# Fitting a small helical binder to an aromatic patch on a GIY-YIG protein

Aromatic side chains on a protein surface pose a mixed chemical problem. Their broad faces are greasy, but tryptophan and tyrosine also carry groups that form hydrogen bonds. The site considered here, on a bacterial GIY-YIG domain-containing protein, spreads such rings across a helix and nearby loops, with charged residues alongside. A binder has to cover the nonpolar surface while leaving the polar groups with partners or access to water.

The target sequence: MLCKDDLYPLVDGFERLPGQIDELSTSVFEKVYGSKEAAKAKGIVYFLLSSRPVPRLRGESRILYIGQTKTSFKARYFRYANLHATSNANSMKFGEIIDSYGPIEIAFCDYEKFGETKSGTSLIQAEGQFLWWYFQNHCEYPPINYTKTKVRTDAISA

The starting design, a 63-residue minibinder: MSRLSMMRETMDLIHALKLAAESGDSERTAELKEELRKIRDNPKYPKEAREQIQIILDYVDSL

Co-folded model of the target and the binder:
């Protein structure tokens, strides 16, 4: 049975997209998001990883973001390369990470090859499992996964 | 409510408490502490989620 202690051994063994985001330029993001590997990587859970660990409430982590996509990574993200490199909100986050914790790489796994059952595991469930293991290790969401909390708080108060 | 839904609810509340406490929002902090204590004491929620609540409560009390 897999548990929170398996998170980093698993992620360390996952395939990487070629290239790293080592500066805020559209061409660097396009190279990473638009690779042949990114075009083939569909039905995945993926991880944005810094080069050096980021301090967390408990411990530290290279995991910046956990996401999923049914379509290929390229189909999902290539059109956003310029936005991620240049928009004020995104470029501030990526710039601070690159400056303080080094270049960003992308790891991924096929969601069907991970988890307990091929017939029962959905992308949302696989993503949620990794997020839960992260939360168990660090007592908080990954730094970039921040934005979902306020809607759930209102629902719980009812 | 599924086990994963309860875990997500718990994670969202813990995250909100951390932010409220660190920003000095005393009223919101008190509200979230009470909500989390109810979950901590409710055996319907997964044990792993309930244990995480005590960790954040201790952290917030240390601030």
């Amino acid at each position: 049975m897999l548990c929170k202690d398996d998170l980093y051994p698993l992620v360390d063994g996952f395939e990487r997209l070629p290239g790293q985001i080592d500066e805020l330029s559209t061409s660097v993001f396009e190279k990473v998001y638009g690779s042949k590997e990114a075009a083939k990587a569909k039905g995945i859970v993926y991880f944005l990883l810094s080069s050096r660990p980021v301090p967390r409430l408990r411990g530290e982590s290279r995991i910046l973001y956990i996401g999923q996509t049914k379509t290929s990574f390229k189909a999902r993200y290539f059109r956003y390369a310029n936005l991620h490199a240049t928009s004020n909100a995104n470029s501030m986050k990526f710039g601070e990470i690159i400056d303080s914790y080094g270049p960003i790489e992308i790891a991924f796994c096929d969601y069907e090859k991970f988890g307990e059952t091929k017939s029962g595991t959905s992308l949302i469930q696989a993503e949620g499992q990794f997020l839960w293991w992260y939360f168990q290790n660090h007592c908080e969401y990954p730094p970039i996964n921040y934005t979902k909390t306020k809607v759930r708080t209102d629902a719980i108060s009812a | 409510m599924s086990r994963l839904s309860m875990m997500r609810e718990t994670m969202d509340l813990i995250h909100a408490l951390k932010l409220a406490a660190e920003s000095g929002d005393s009223e919101r902090t008190a509200e979230l502490k009470e909500e989390l204590r109810k979950i901590r004491d409710n055996p319907k929620y997964p044990k792993e989620a309930r244990e995480q609540i005590q960790i954040i409560l201790d952290y917030v009390d240390s601030l």

Every structure and binding outcome described here comes from computational prediction rather than measurement.

The binder meets the target with its first and third helices. Each variant makes one mutation in the working design, meaning the best design so far, and is compared with it.

## Along the first helix

What happens on changing leucine 4 to phenylalanine?

Prediction: Modelled binding stays about the same. Near the start of the binder's first helix, Leu4 rests against the target's Gln125. The larger ring lies against target Gly128 instead, and the binder shifts, apparently trading one contact for another of similar value. Leucine stays.

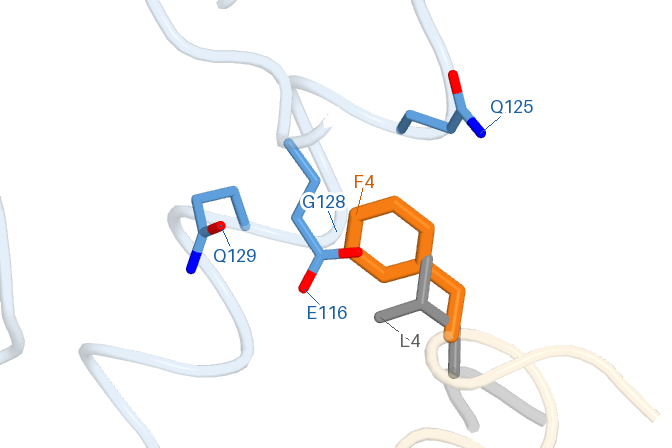
Leucine 4 to phenylalanine, with the old side chain in gray, the new one in orange, and target residues including Gln125 and Gly128 in blue. Here and below, any dashes link polar atoms that lie close in one sampled model; the text follows the consensus of the predictions, so the two can differ.

How does the design respond to mutating leucine 13 to tryptophan?

Prediction: Expected affinity is essentially unchanged. Neither side chain keeps a steady contact with the target, so the extra aromatic surface probably has nothing to cover. The mutation is set aside.

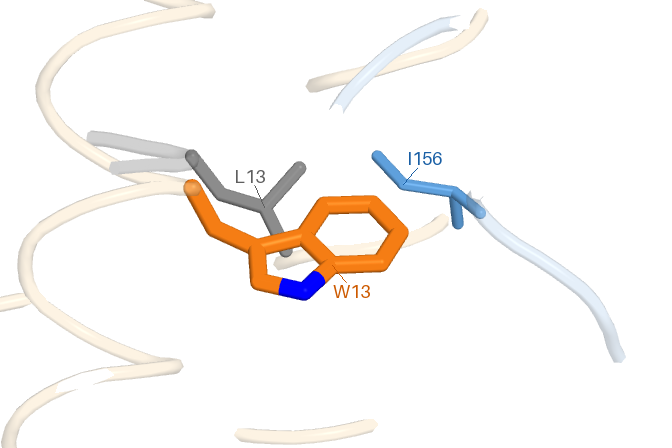
Leucine 13 to tryptophan, shown with target Ile156.

What comes of changing arginine 8 to lysine?

Prediction: The variant is about as likely to bind, by the model. The binder's Arg8 only grazes target Gly128, Leu131 and Tyr141. Lysine keeps the positive charge and, with the binder repositioned, brushes target Tyr141 and Tyr146. The contacts are marginal either way, and arginine is retained.

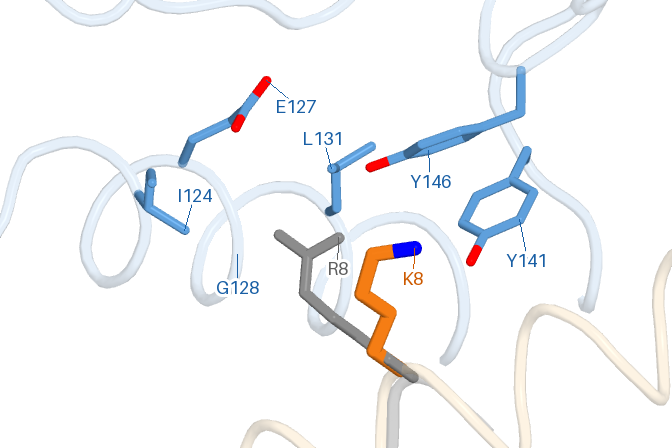
Arginine 8 to lysine, with target Gly128, Leu131, Tyr141 and Tyr146.

And what about arginine 8 to phenylalanine?

Prediction: The modelled interaction holds level. The binder moves and the ring settles against target Gly128, but exchanging a charge for this nonpolar contact brings no net gain. Arg8 remains in the working design.

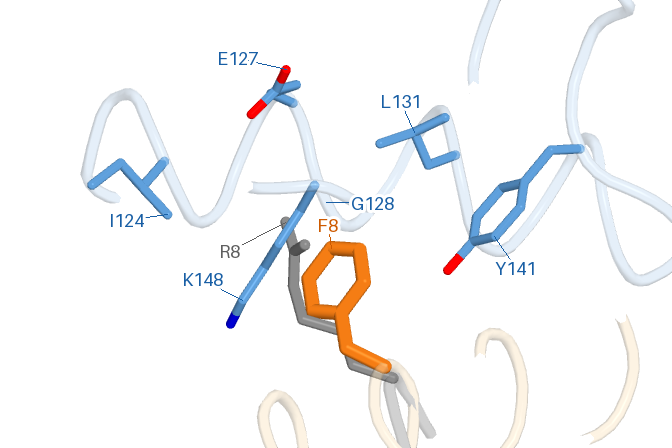
Arginine 8 to phenylalanine, with target residues including Gly128, Leu131 and Tyr141.

## Around the target's Trp132, Phe135 and neighboring loops

What is the effect of mutating isoleucine 14 to tyrosine?

Prediction: This mutation is predicted to diminish binding. Ile14, on the binder's first helix, lies against target Phe135, and with tyrosine the binder can no longer be placed reliably. A long aromatic side chain may need more room than this spot offers. The variant is dropped.

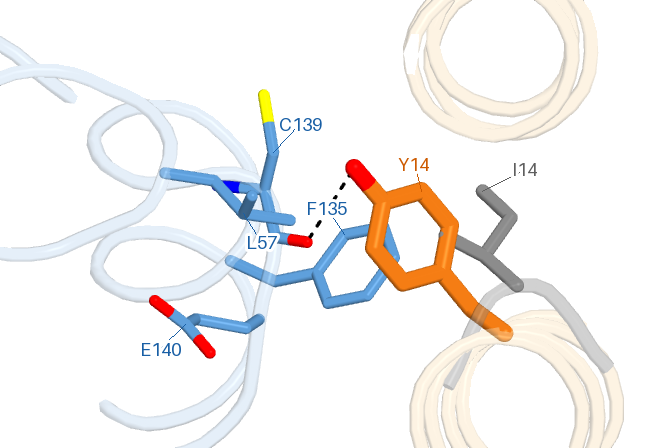
Isoleucine 14 to tyrosine, with target Leu57, Phe135, Cys139 and Glu140.

On the third helix, what follows from changing glutamine 52 to glutamate?

Prediction: The change is expected to reduce affinity. The binder's Gln52 leans on target Gln136 and hydrogen-bonds to its backbone, whereas the variant has no well-defined bound arrangement. Glutamate has a similar shape but is charged and lacks the amide's hydrogen-bond donor, which could suit that backbone poorly. It is not adopted.

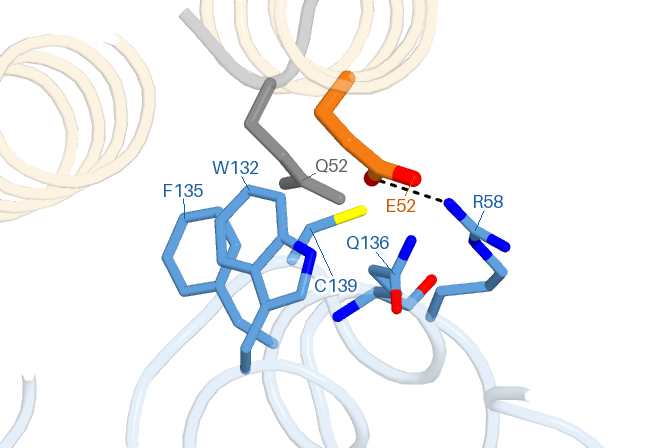
Glutamine 52 to glutamate, with target residues including Phe135, Gln136 and Cys139.

Does it matter if we change leucine 19 to alanine?

Prediction: Predicted binding hardly moves. Leu19, on the binder's first helix, only skims target Tyr146, and the shorter alanine has no lasting contact. That light touch seems to be worth little. The working design is unchanged.

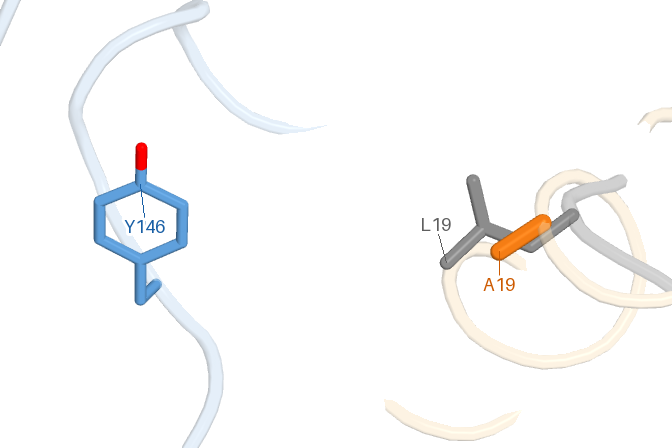
Leucine 19 to alanine, shown with target Tyr146.

How does methionine 11 to leucine fare?

Prediction: This variant is a poorer predicted binder. Met11 reaches from the binder's first helix to the target rings of Trp132, Phe135 and Tyr141. Leucine is similarly greasy, yet gives no dependable model of the complex. Its branched shape may not fit where a slim, flexible chain does. Methionine stays.

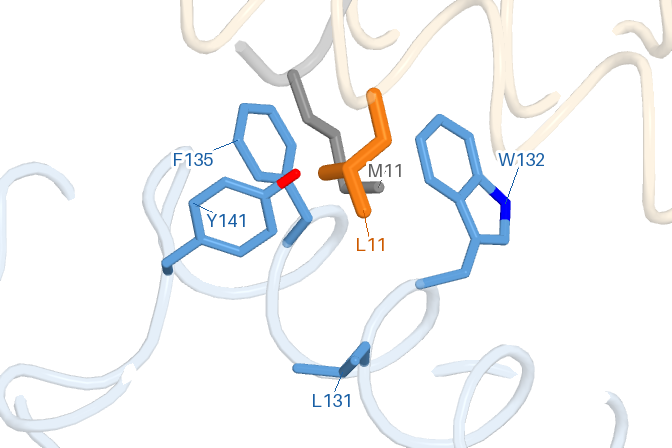
Methionine 11 to leucine, with target Leu131, Trp132, Phe135 and Tyr141.

What does mutating glutamate 48 to tryptophan do?

Prediction: The design becomes less likely to bind, by the model. Glu48, on the binder's third helix, rests against target Trp132. Two tryptophans could stack in principle, but here the binder's placement becomes uncertain, perhaps because the new ring is too bulky. Glutamate is kept.

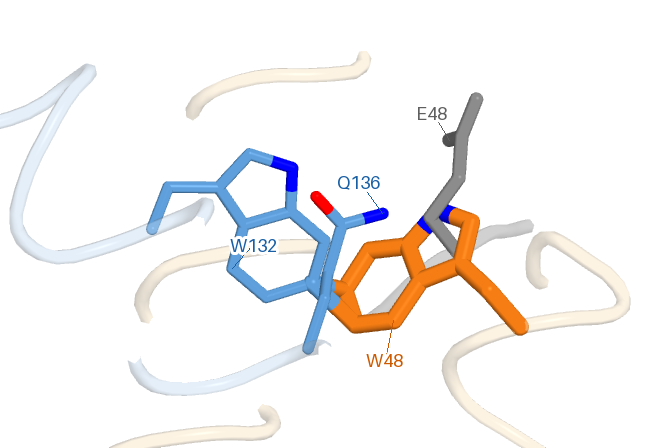
Glutamate 48 to tryptophan, with target Trp132 and Gln136.

What if the mutation is methionine 11 to valine?

Prediction: The modelled interaction gets weaker. No convincing arrangement replaces methionine's contacts with target Trp132, Phe135 and Tyr141. Valine is short and branches next to the backbone, so it probably cannot span these rings. The mutation is discarded.

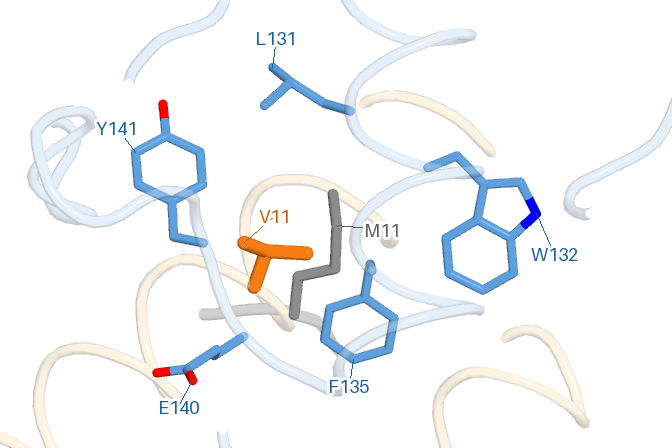
Methionine 11 to valine, with target residues including Trp132, Phe135 and Tyr141.

Where does changing glutamate 9 to leucine lead?

Prediction: Affinity is expected to remain much the same. Glu9, on the binder's first helix, makes only glancing contact with target Arg152, and leucine makes no consistent contact. The opposite charges apparently contribute little as a pair. Glutamate stays.

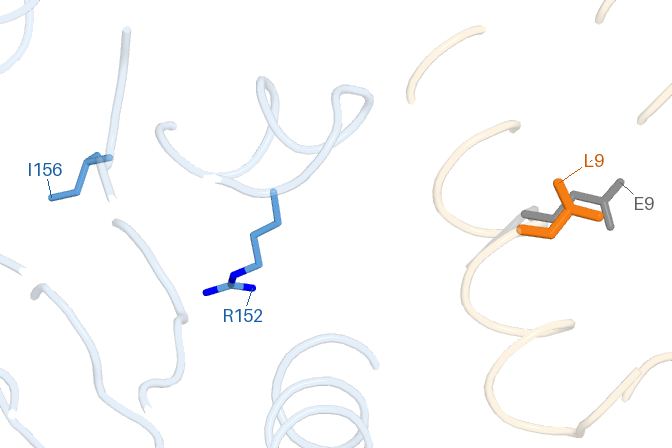
Glutamate 9 to leucine, with target Arg152 and Ile156.

How does the interface take methionine 11 to phenylalanine?

Prediction: The mutation is expected to reduce affinity. Although methionine's target partners Trp132, Phe135 and Tyr141 are all aromatic, adding a ring leaves the binder without a clear docking position. Rigid phenylalanine may be unable to follow the contours between them, and it is not carried forward.

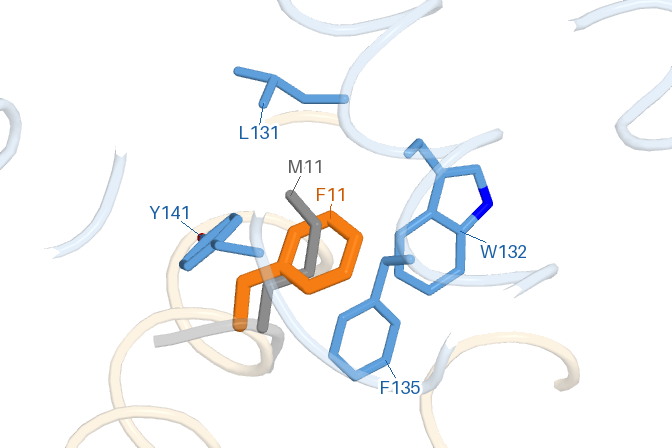
Methionine 11 to phenylalanine, with target Leu131, Trp132, Phe135 and Tyr141.

What results from changing leucine 19 to isoleucine?

Prediction: The variant is a comparable predicted binder. As with alanine, the faint contact with target Tyr146 fades at no evident cost, suggesting that this binder position is peripheral. Leucine is retained.

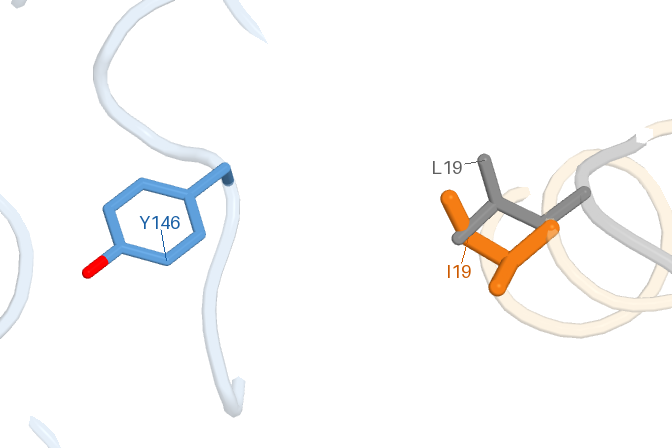
Leucine 19 to isoleucine, shown with target Tyr146.

What happens with methionine 11 to threonine?

Prediction: Threonine is predicted to diminish binding. A short, polar side chain replaces the one touching target Trp132, Phe135 and Tyr141, and no trustworthy complex emerges. Together with leucine, valine and phenylalanine, this suggests that the position depends on methionine's combination of reach and flexibility. The working design is still the starting sequence.

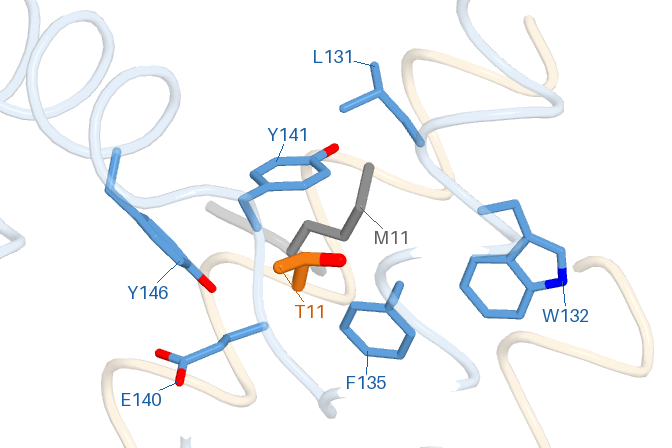
Methionine 11 to threonine, with target residues including Trp132, Phe135 and Tyr141.

## The third helix beside the target's Gln136 and Cys139

What is the outcome of mutating glutamine 52 to proline?

Prediction: Proline is predicted to boost binding. The hydrogen bond and packing with target Gln136 give way to a contact between the proline ring and target Cys139. The binder shifts, its Glu51 gains a salt bridge with target Arg58, and its Leu4 leaves target Gln125.

Proline often disrupts helices, but here its compact, uncharged ring may allow a better seating. Since proline cannot donate a hydrogen bond either, glutamate's earlier result is more plausibly due to its charge than to the missing bond alone. Pro52 enters the working design.

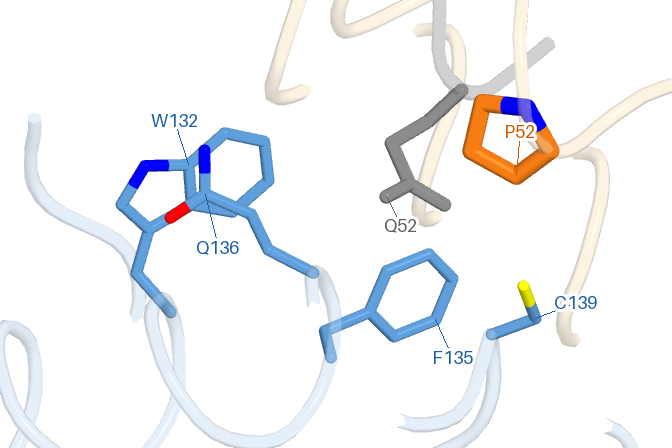
Glutamine 52 to proline, with target Trp132, Phe135, Gln136 and Cys139.

## Facing the target's Phe135, Leu57 and Trp132

With Pro52 in the binder, what comes of changing isoleucine 14 to threonine?

Prediction: The modelled interaction gets stronger. Threonine keeps isoleucine's contact with target Phe135 while the binder moves again. Binder Glu48 now sits steadily against target Trp132 and Gln136, and binder Ala49 also meets that tryptophan. Meanwhile, binder Lys18 loses its packing against target Glu140.

Threonine branches like isoleucine but is smaller, which may let the helices settle more snugly. That reading also fits the result with bulky tyrosine, although that variant lacked Pro52. Thr14 is carried forward.

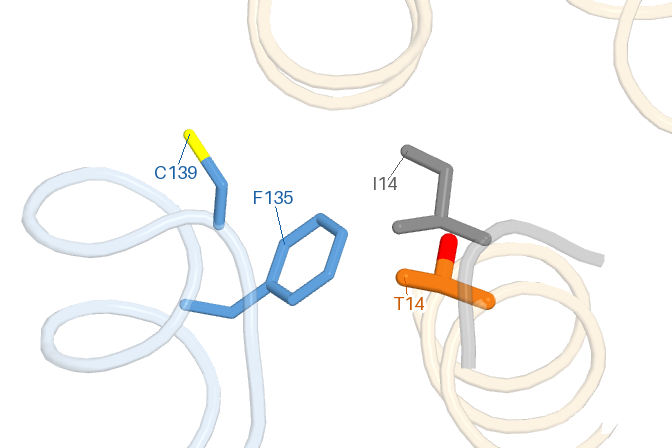
Isoleucine 14 to threonine, with target Phe135 and Cys139.

What does changing tyrosine 59 to phenylalanine bring?

Prediction: The variant is a poorer predicted binder. Either ring, on the binder's third helix, lies against target Leu57. Without the hydroxyl the binder shifts, and its Leu19 gains a contact with target Thr149. These contacts do not explain the decline. Tyrosine stays.

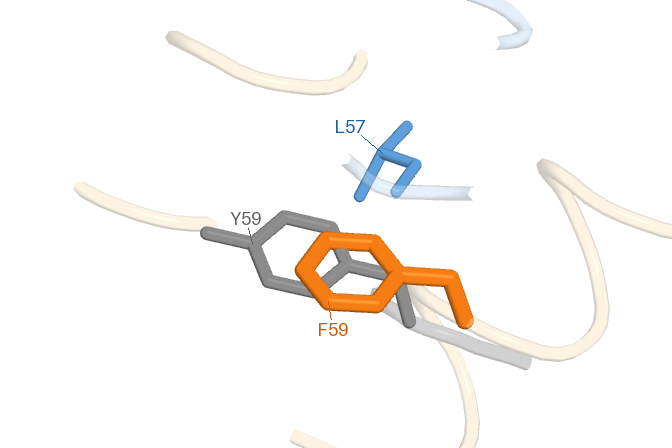
Tyrosine 59 to phenylalanine, shown with target Leu57.

How does the design respond to mutating methionine 7 to glutamate?

Prediction: This mutation is expected to enhance affinity. Met7, on the binder's first helix, rests against target Trp132. Glutamate preserves that packing and adds a hydrogen bond to the same residue. It probably suits both sides of tryptophan's chemistry, offering methylene groups to the ring and an acceptor to its NH. Glu7 joins the working design.

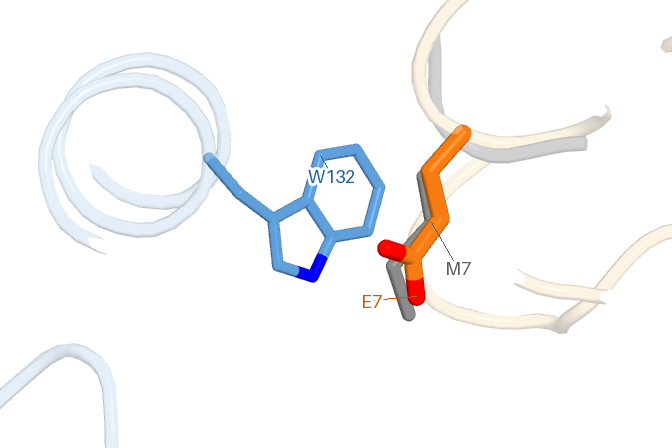
Methionine 7 to glutamate, shown with target Trp132.

## The whole interface

The best design overall combines methionine 7 to glutamate, isoleucine 14 to threonine and glutamine 52 to proline. It is a far better predicted binder than the starting design, and its interface is modelled with confidence.

Its sequence: MSRLSMERETMDLTHALKLAAESGDSERTAELKEELRKIRDNPKYPKEAREPIQIILDYVDSL

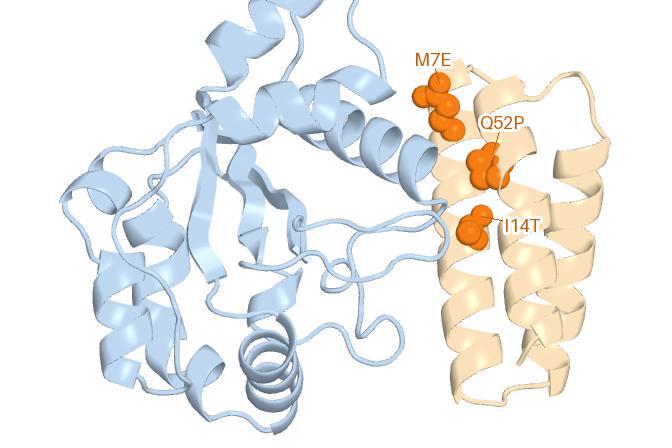
The final complex, with the target in pale blue, the binder in pale orange and the side chains that differ from the start as orange spheres.

On the first helix, the predictions favor a flexible methionine at binder position 11, spanning target Trp132, Phe135 and Tyr141. Around it they favor a small threonine at 14 against target Phe135, and a glutamate at 7 that both touches and hydrogen-bonds to target Trp132. In the final model, binder Arg8 and Asp12 also hydrogen-bond to target Tyr141, binder His15 lies against target Tyr141 and Tyr146, and binder Lys18 forms a salt bridge with target Glu140. Of these supporting positions only 8 is varied, with little effect in the starting design.

On the third helix, the predictions favor a compact proline at 52 beside target Phe135 and Cys139, glutamate over tryptophan at 48, and tyrosine over phenylalanine at 59. Binder Glu51 pairs with target Arg58, while binder Ile55 and Ile56 cover target Cys139, though no variant tests their contributions separately.

The mutations tried at binder positions 4, 9, 13 and 19 make little predicted difference. What the predictions argue against is putting large rings at 14 or 48, adding a negative charge at 52, removing the hydroxyl at 59, or replacing Met11 with a branched or aromatic side chain.